# Shaping an antibody against a BON domain-containing protein

The target, a BON domain-containing protein from Pseudomonadota, or possibly one domain of it: MCRPSLGVVGLSNDITIKPRPNTSEIRDNILVALDRARFDPASITVTAQGGKVNLTGSVESWYEREEASAAAWAAPGTTSVNNKITVA

The starting antibody Fv, with heavy (VH) and light (VL) variable domains: VH: EVQLVQSGAEVKKPGASVKVSCKASGYTFTEYAISWVRQAPGQRLEWMGYIKPKDNKTKYNEKFTGRVTITRDTSASTAYMELSSLRSEDTAVYYCARSLQDDNTEIIGILAYWGQGTLVTVSS VL: DIQMTQSPSSLSASVGDRVTITCRASQDISGLLNWYQQKPGKAPKLLLYYADTLESGVPSRFSGSGSGTDYTLTISSLQPEDFATYFCQQMLEAPWTFGGGTKVEIK

Computed backbone of the complex, before any changes:
């Protein structure tokens, strides 16, 4: 429910409060970051719960494993990262 | 029902090669890695390598460098492991195993389904 | 390569006993550890993965715990069908490596 912010004459604002990132937004931001780094979306699963992120799946190098962790930490709202990705 | 059925036991002389087959059924063959694992009598399991059937990508344990080749025939839903320059210490049961899919993600390191094993005996 | 050390190598137990098997990795493996059961003449059977997640169809008397380098498999009340050899396996980094096994025998 939006209220006019100040009641100033001649202005009407639909105030959209931008909430802190929810679990779905944190996960989606990480998935976008992984896609940008060219990870196969089927190779890594991201879950998030109250800022606690879990990464599972398989990658081919330690570089990729660390890059996935970095993507998770870079997402707004992340408070911990549990990296369960295997280097296959 | 996922099934992996392996070829029968083999007796080989040192220096020969062996090729073990693993016919898969009950799932889409191209979607899961097949690993090969061996077990010498009374010894621990040893991972030899895997193949991803979709793109024919392989990874090998360097312990077997130059001696192991893993292949597949997608039209026959069959993976193969060939071990060359056999030695008496290669006497073992050889298993194929398929990876696990957990929550729509393949975890190659989890060996969820196993063939019955193929005994390879190397003796002079 | 990551080395896996199991203990004990064997144990004798009676039906109904609580059995604990330990597995130690040469480095932190972040819970990337699987457990297998193997009966004589048979292929291994996956019991647990990610240290503590039960594979489908595995009885709830099997449980796993641990973190870092130290992991345990517990059978809360041993049943006749549980007499077998148990192996741990790390999956942090290929090559996958297995423990030496723990043989659970009838007392």

The site centers on the target's C-terminal stretch, Lys84 to Ala88, and includes Trp62 and Arg65 on a helix and the segments around Thr45 and Ser58. At the start, VL Leu92 and VL Ala94 form backbone hydrogen bonds with the target's Val87.

Antibody residues carry VH or VL, and all others belong to the target. Numbering is sequential along each chain and follows no antibody scheme. Every structure and outcome here is a computed prediction, and nothing is measured. Each mutant builds on the running best, initially the starting design.

## The antibody loops around the site

VL Leu32 rests against Lys84 and Thr86, VL Leu92 lies against Trp62, and VH Ile107 grazes Gly57 and Ser58. What do VL L32W, VL L92R and VH I107Q do together? The mutant ranks far worse and cannot be placed reliably on the target. Larger side chains may crowd the C-terminal stretch, but no single swap can be blamed.

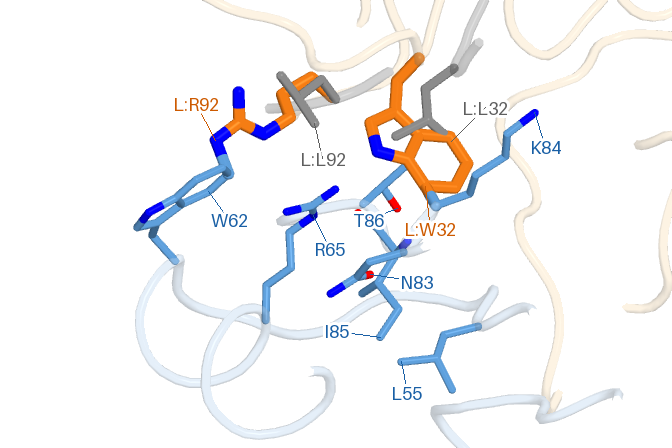
VL L32W and L92R near Trp62, Lys84 and Thr86, with old side chains gray, new ones orange and target residues blue. Dashes in these pictures mark polar contacts in a single prediction; only those that persist from model to model count as bonds in the text.

VH Asp102 has no lasting contact, and VH Glu106 only brushes Ser58. How do VH D102V and E106D fare? They rank far worse, leaving the binding mode uncertain. The sparse original contacts do not explain this.

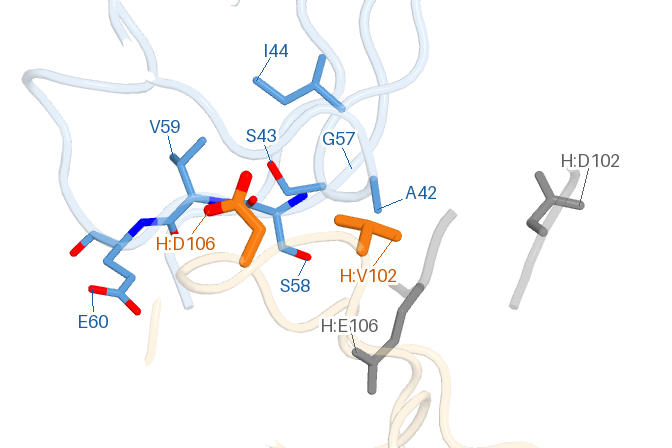
VH D102V and E106D, overlaid on the earlier design's pose, near Ser43, Gly57 and Ser58.

VH Lys57 forms a salt bridge with Glu60, and VH Lys59 hydrogen-bonds to the Ala88 backbone. What if VH K57N and K59Y come with VH E106L, beside Ser58? The ranking is far worse, and no dependable complex emerges. The lysines plausibly suit this spot, since Glu60 and the chain's end can both carry negative charge.

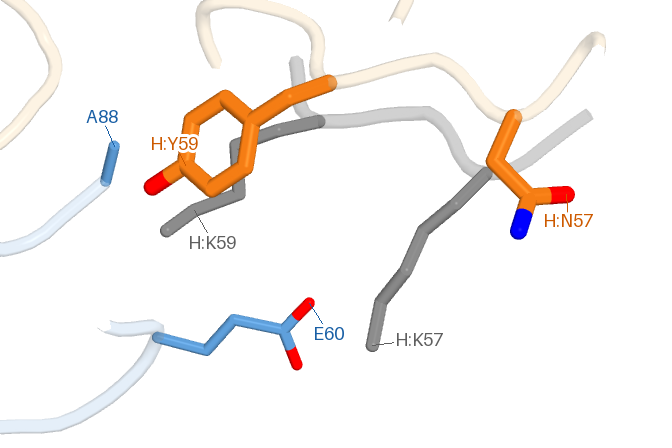
VH K59Y and K57N beside Glu60 and Ala88.

What about VH D102P, at a position without steady contact, plus VH I107V, which trims the side chain skimming Gly57 and Ser58? This pair ranks far worse, with no clear placement. Proline restricts the backbone and may distort CDR-H3, the third VH binding loop.

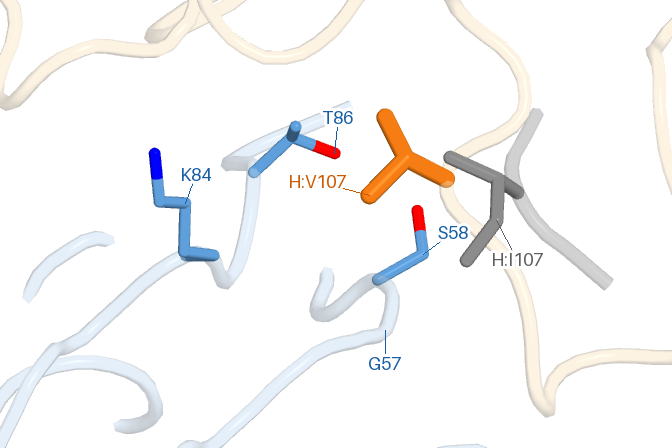
VH I107V near Gly57, Ser58 and Thr86.

VH K59A removes the amine that bonds to Ala88, while VL L32F puts a ring where leucine meets Lys84 and Thr86. Where does this mutant land? It ranks far worse and finds no settled position, so the start remains the running best. The missing bond, the added bulk or both could be responsible.

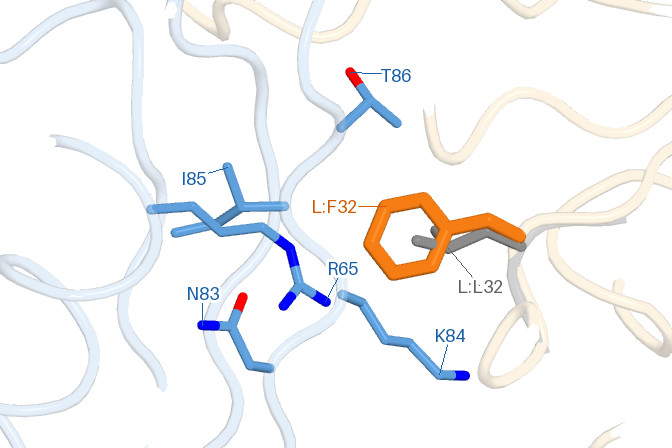
VL L32F, overlaid on the earlier design's pose, beside Lys84 and Thr86.

## The tip of CDR-H3

VH Thr105 hydrogen-bonds to Thr45. What happens when VH T105V joins VH D102V and E106D, at those two positions with little contact? The mutant ranks better, and all three swaps enter the running best. VH Val105 nestles against Ala42 and Ser43, while VH Val102 grazes Thr45 and VH Asp106 brushes Ser58.

Because the other two swaps rank far worse as a pair, VH T105V makes the difference in this background. Valine resembles threonine with a methyl replacing the hydroxyl, so nonpolar packing seems worth more here than the hydrogen bond.

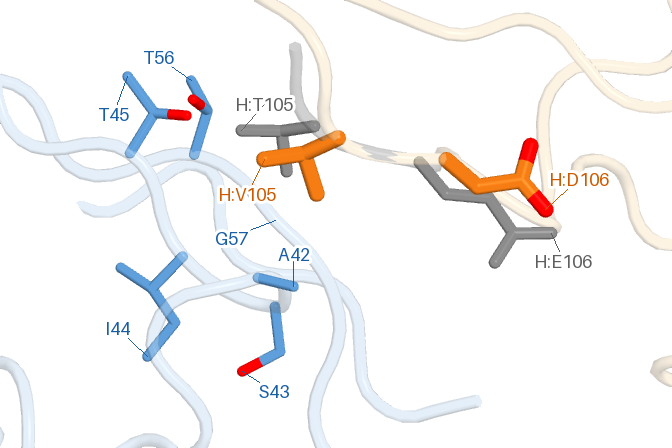
VH T105V and E106D near Ala42, Ser43 and Thr45.

## The VL loops, the helix and their neighbors

VL Met91 contacts Thr86, VL Leu92 now leans on Trp62 and Arg65, and VL Glu93 lies against Val87 and Trp62, hydrogen-bonding to the latter. How does the site respond to VL M91Q, L92Q and E93V? The mutant ranks worse. VL Gln91 gains hydrogen bonds to Thr86, but VL Gln92 loses Arg65, VL Val93 loses Trp62, and Thr86 trades its contact with VL Leu32 for VL Trp96. The new bonds apparently do not repay the reduced contact with the helix.

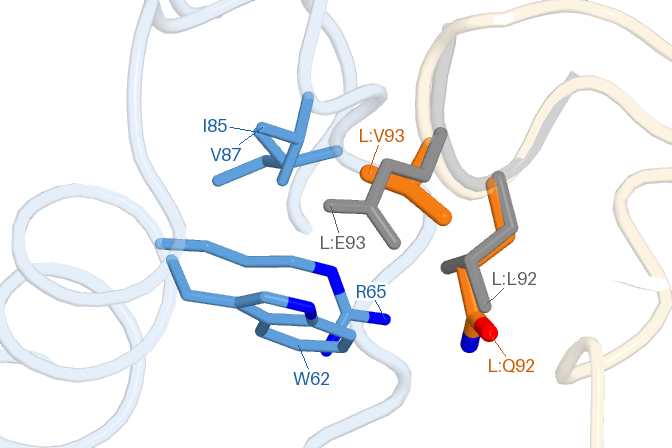
VL L92Q and E93V beside Trp62, Arg65 and Val87.

Suppose VH D106F adds a ring near Ser58, VL L32Y replaces the leucine on Lys84 and Thr86, and VL L92I reshapes the one on Trp62 and Arg65. What follows? A far worse ranking, without a trustworthy pose. The rings may be too large, or isoleucine's branch may sit awkwardly beside the backbone bond to Val87.

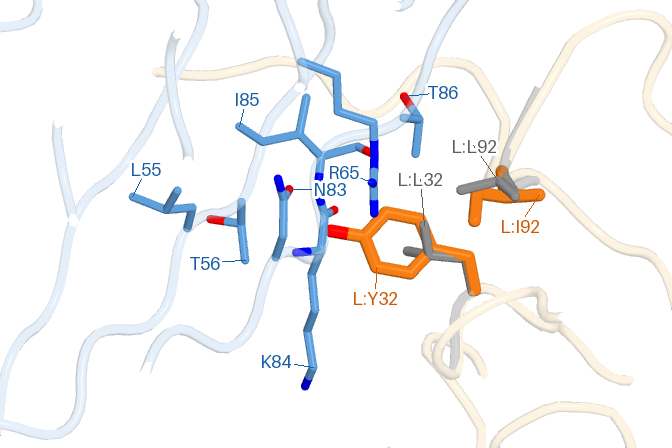
VL L32Y and L92I, overlaid on the earlier design's pose, near Arg65, Lys84 and Thr86.

VL Ser30 skims Arg65, Asn83 and Lys84, VL Gly31 makes no regular contact, and VL Leu32 covers Lys84 and Thr86. What comes of VL S30L, G31D and L32Y? The rewritten loop ranks far worse, and its placement is unresolved. Added bulk and the loss of glycine's flexibility are both possible causes.

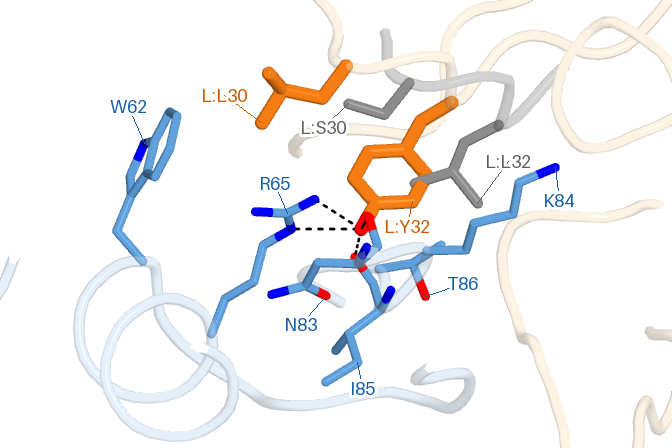
VL L32Y and S30L near Arg65, Asn83 and Lys84.

VL L32V and L92A shorten the leucines facing Lys84 and Thr86 and the helix, respectively, while VH I107P replaces a side chain now resting on Gly57. How do smaller residues do? These rank far worse, with no convincing complex. Lost packing or a proline-constrained loop could account for it.

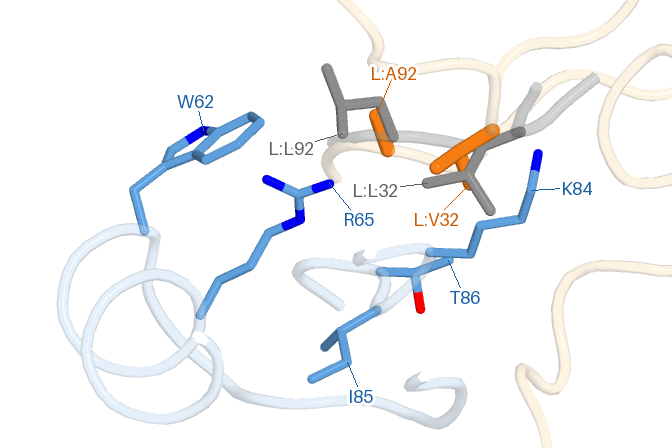
VL L92A and L32V near Trp62, Arg65, Lys84 and Thr86.

VL Leu32 and VL Met91 share Thr86, and VH Asp103 just reaches Thr45. What is the effect of VL L32A, VL M91F and VH D103H? The mutant ranks about the same and is not kept. VL Ala32 retains only faint contact with Thr86, which VL Phe91 presses against. VH His103 gains packing and a backbone hydrogen bond with Thr45, and nearby CDR-H3 residues add contacts. Gains there may offset the lost leucine.

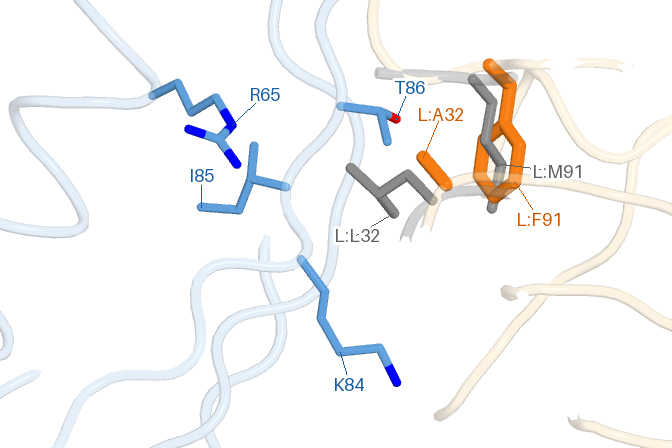
VL L32A and M91F beside Lys84 and Thr86.

VH Val105 sits on Ala42 and Ser43, VL Ser30 at the edge of Arg65, and VL Leu32 on Lys84 and Thr86. Where do VH V105N, VL S30G and VL L32D lead? To a far worse ranking and an uncertain pose. Polar replacements for valine and leucine probably cost packing, which would fit the lesson of VH T105V.

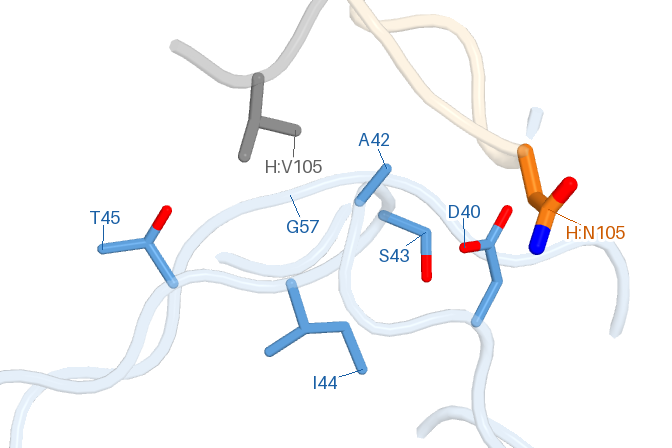
VH V105N, overlaid on the earlier design's pose, near Ala42, Ser43 and Thr45.

What if VL S30E lengthens the residue grazing Arg65, Asn83 and Lys84, while VL M91F replaces the methionine on Thr86? This mutant ranks better and becomes the running best. VL Glu30 forms a salt bridge with Arg65, VL Phe91 makes a backbone hydrogen bond to Thr86, and CDR-H3 gains contacts with Thr56 and Gly57. Glutamate's reach and charge offer a likely explanation, although neither swap is tested alone.

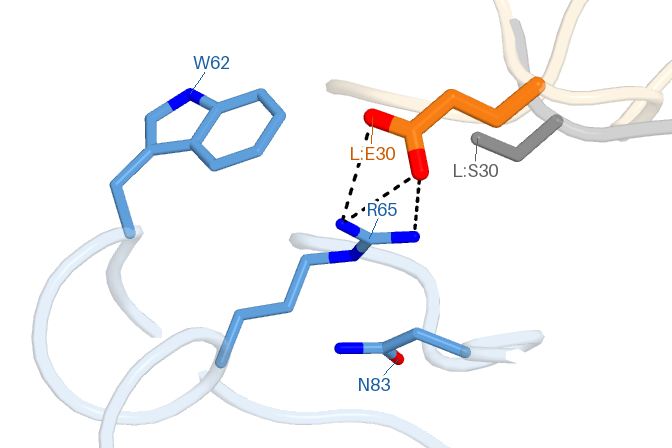
VL S30E near Trp62, Arg65 and Asn83.

## Around Ser58 and Ala88

VL Trp96 lies against Ala88, and VH Ile108 lightly touches Ser58 and Ala88. What happens when VH I108F adds a ring and VL W96L removes one? The result ranks far worse. VH Phe108 meets Ser58, Thr86 and Ala88, but VL Leu96 has no lasting contact. VH Tyr50 also loses Ala88, VH Lys57 its salt bridge, and VH Asp103 its packing with Thr45. The tryptophan may help seat the target's end between VH and VL, or the new ring may displace it.

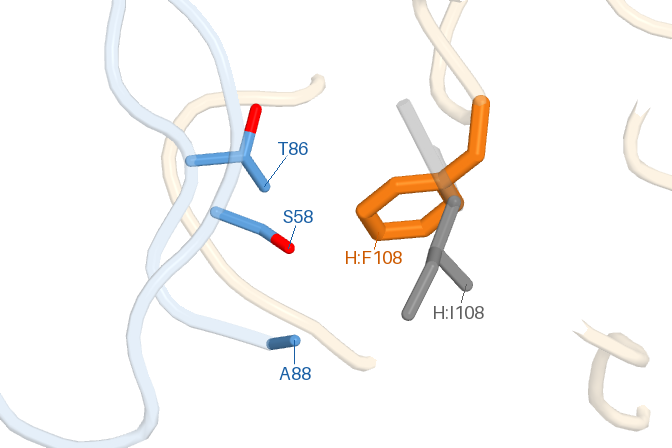
VH I108F beside Ser58, Thr86 and Ala88.

VH K59G removes the side chain bonded to Ala88, VH N104D adds charge at a glancing contact with Thr45, and VL L32Y enlarges the residue on Lys84 and Thr86. How does this combination rank? Far worse, with no reliable fit. Like the mutant with VH K59A and VL L32F, it combines a lost lysine with an added ring, so the likely causes stay entangled.

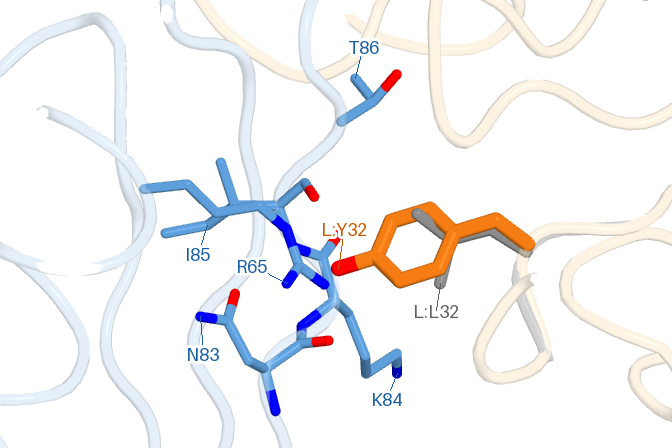
VL L32Y, overlaid on the earlier design's pose, beside Lys84 and Thr86.

VH Gln101 has no steady partner on the target, VH Ile107 rests on Gly57, and VH Ile108 brushes Ser58 and Ala88. What do VH Q101R, I107V and I108L bring? The mutant ranks better, and all three are kept. VH Leu108 fits against Ala88 and makes a backbone hydrogen bond to Ser58, while VH Val107 touches only lightly and VH Arg101 finds no regular partner. The altered shapes may let the loop settle closer, though the credit cannot be divided.

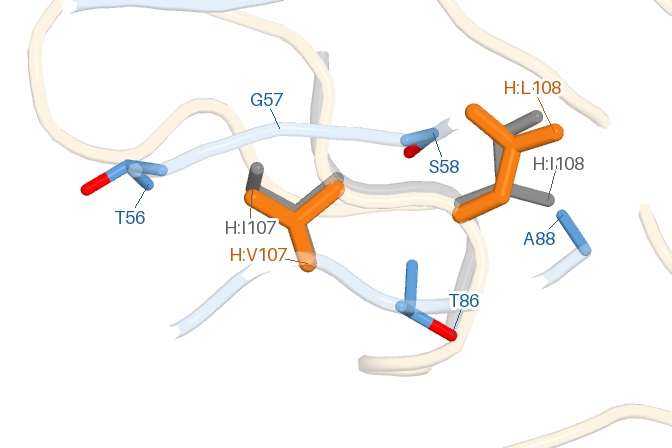
VH I107V and I108L near Gly57, Ser58 and Ala88.

## The whole interface

The best design overall, which ranks far better than the start: VH: EVQLVQSGAEVKKPGASVKVSCKASGYTFTEYAISWVRQAPGQRLEWMGYIKPKDNKTKYNEKFTGRVTITRDTSASTAYMELSSLRSEDTAVYYCARSLRVDNVDVLGILAYWGQGTLVTVSS VL: DIQMTQSPSSLSASVGDRVTITCRASQDIEGLLNWYQQKPGKAPKLLLYYADTLESGVPSRFSGSGSGTDYTLTISSLQPEDFATYFCQQFLEAPWTFGGGTKVEIK

It carries VH Q101R, D102V, T105V, E106D, I107V and I108L, with VL S30E and M91F, and its interface is predicted with confidence.

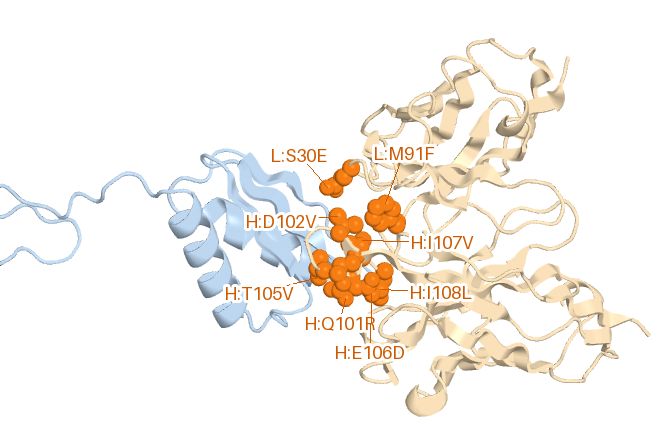
The final complex, with the target pale blue, the antibody pale orange and side chains that differ from the start as orange spheres.

The predictions favor a binder that holds the target's C-terminal stretch. VL Leu92 and VL Ala94 pair with the Val87 backbone, VL Leu32 covers Lys84 and Thr86, and the aromatic VH Tyr50 and VL Trp96 flank Ala88, which accepts a hydrogen bond from VH Lys59. Around this core they favor complementary charges, with VH Lys57 facing Glu60 and VL Glu30 facing Arg65. In CDR-H3, the clearest preference is for a small nonpolar side chain, VH Val105, accompanied in the best design by backbone bonds from VH Asp106 and VH Leu108 to Ser58.

The changes to avoid, all judged only alongside other swaps, are rings or aspartate in place of VL Leu32, prolines at VH 102 or 107, and the loss of VH Lys59, VL Leu92 or VL Trp96.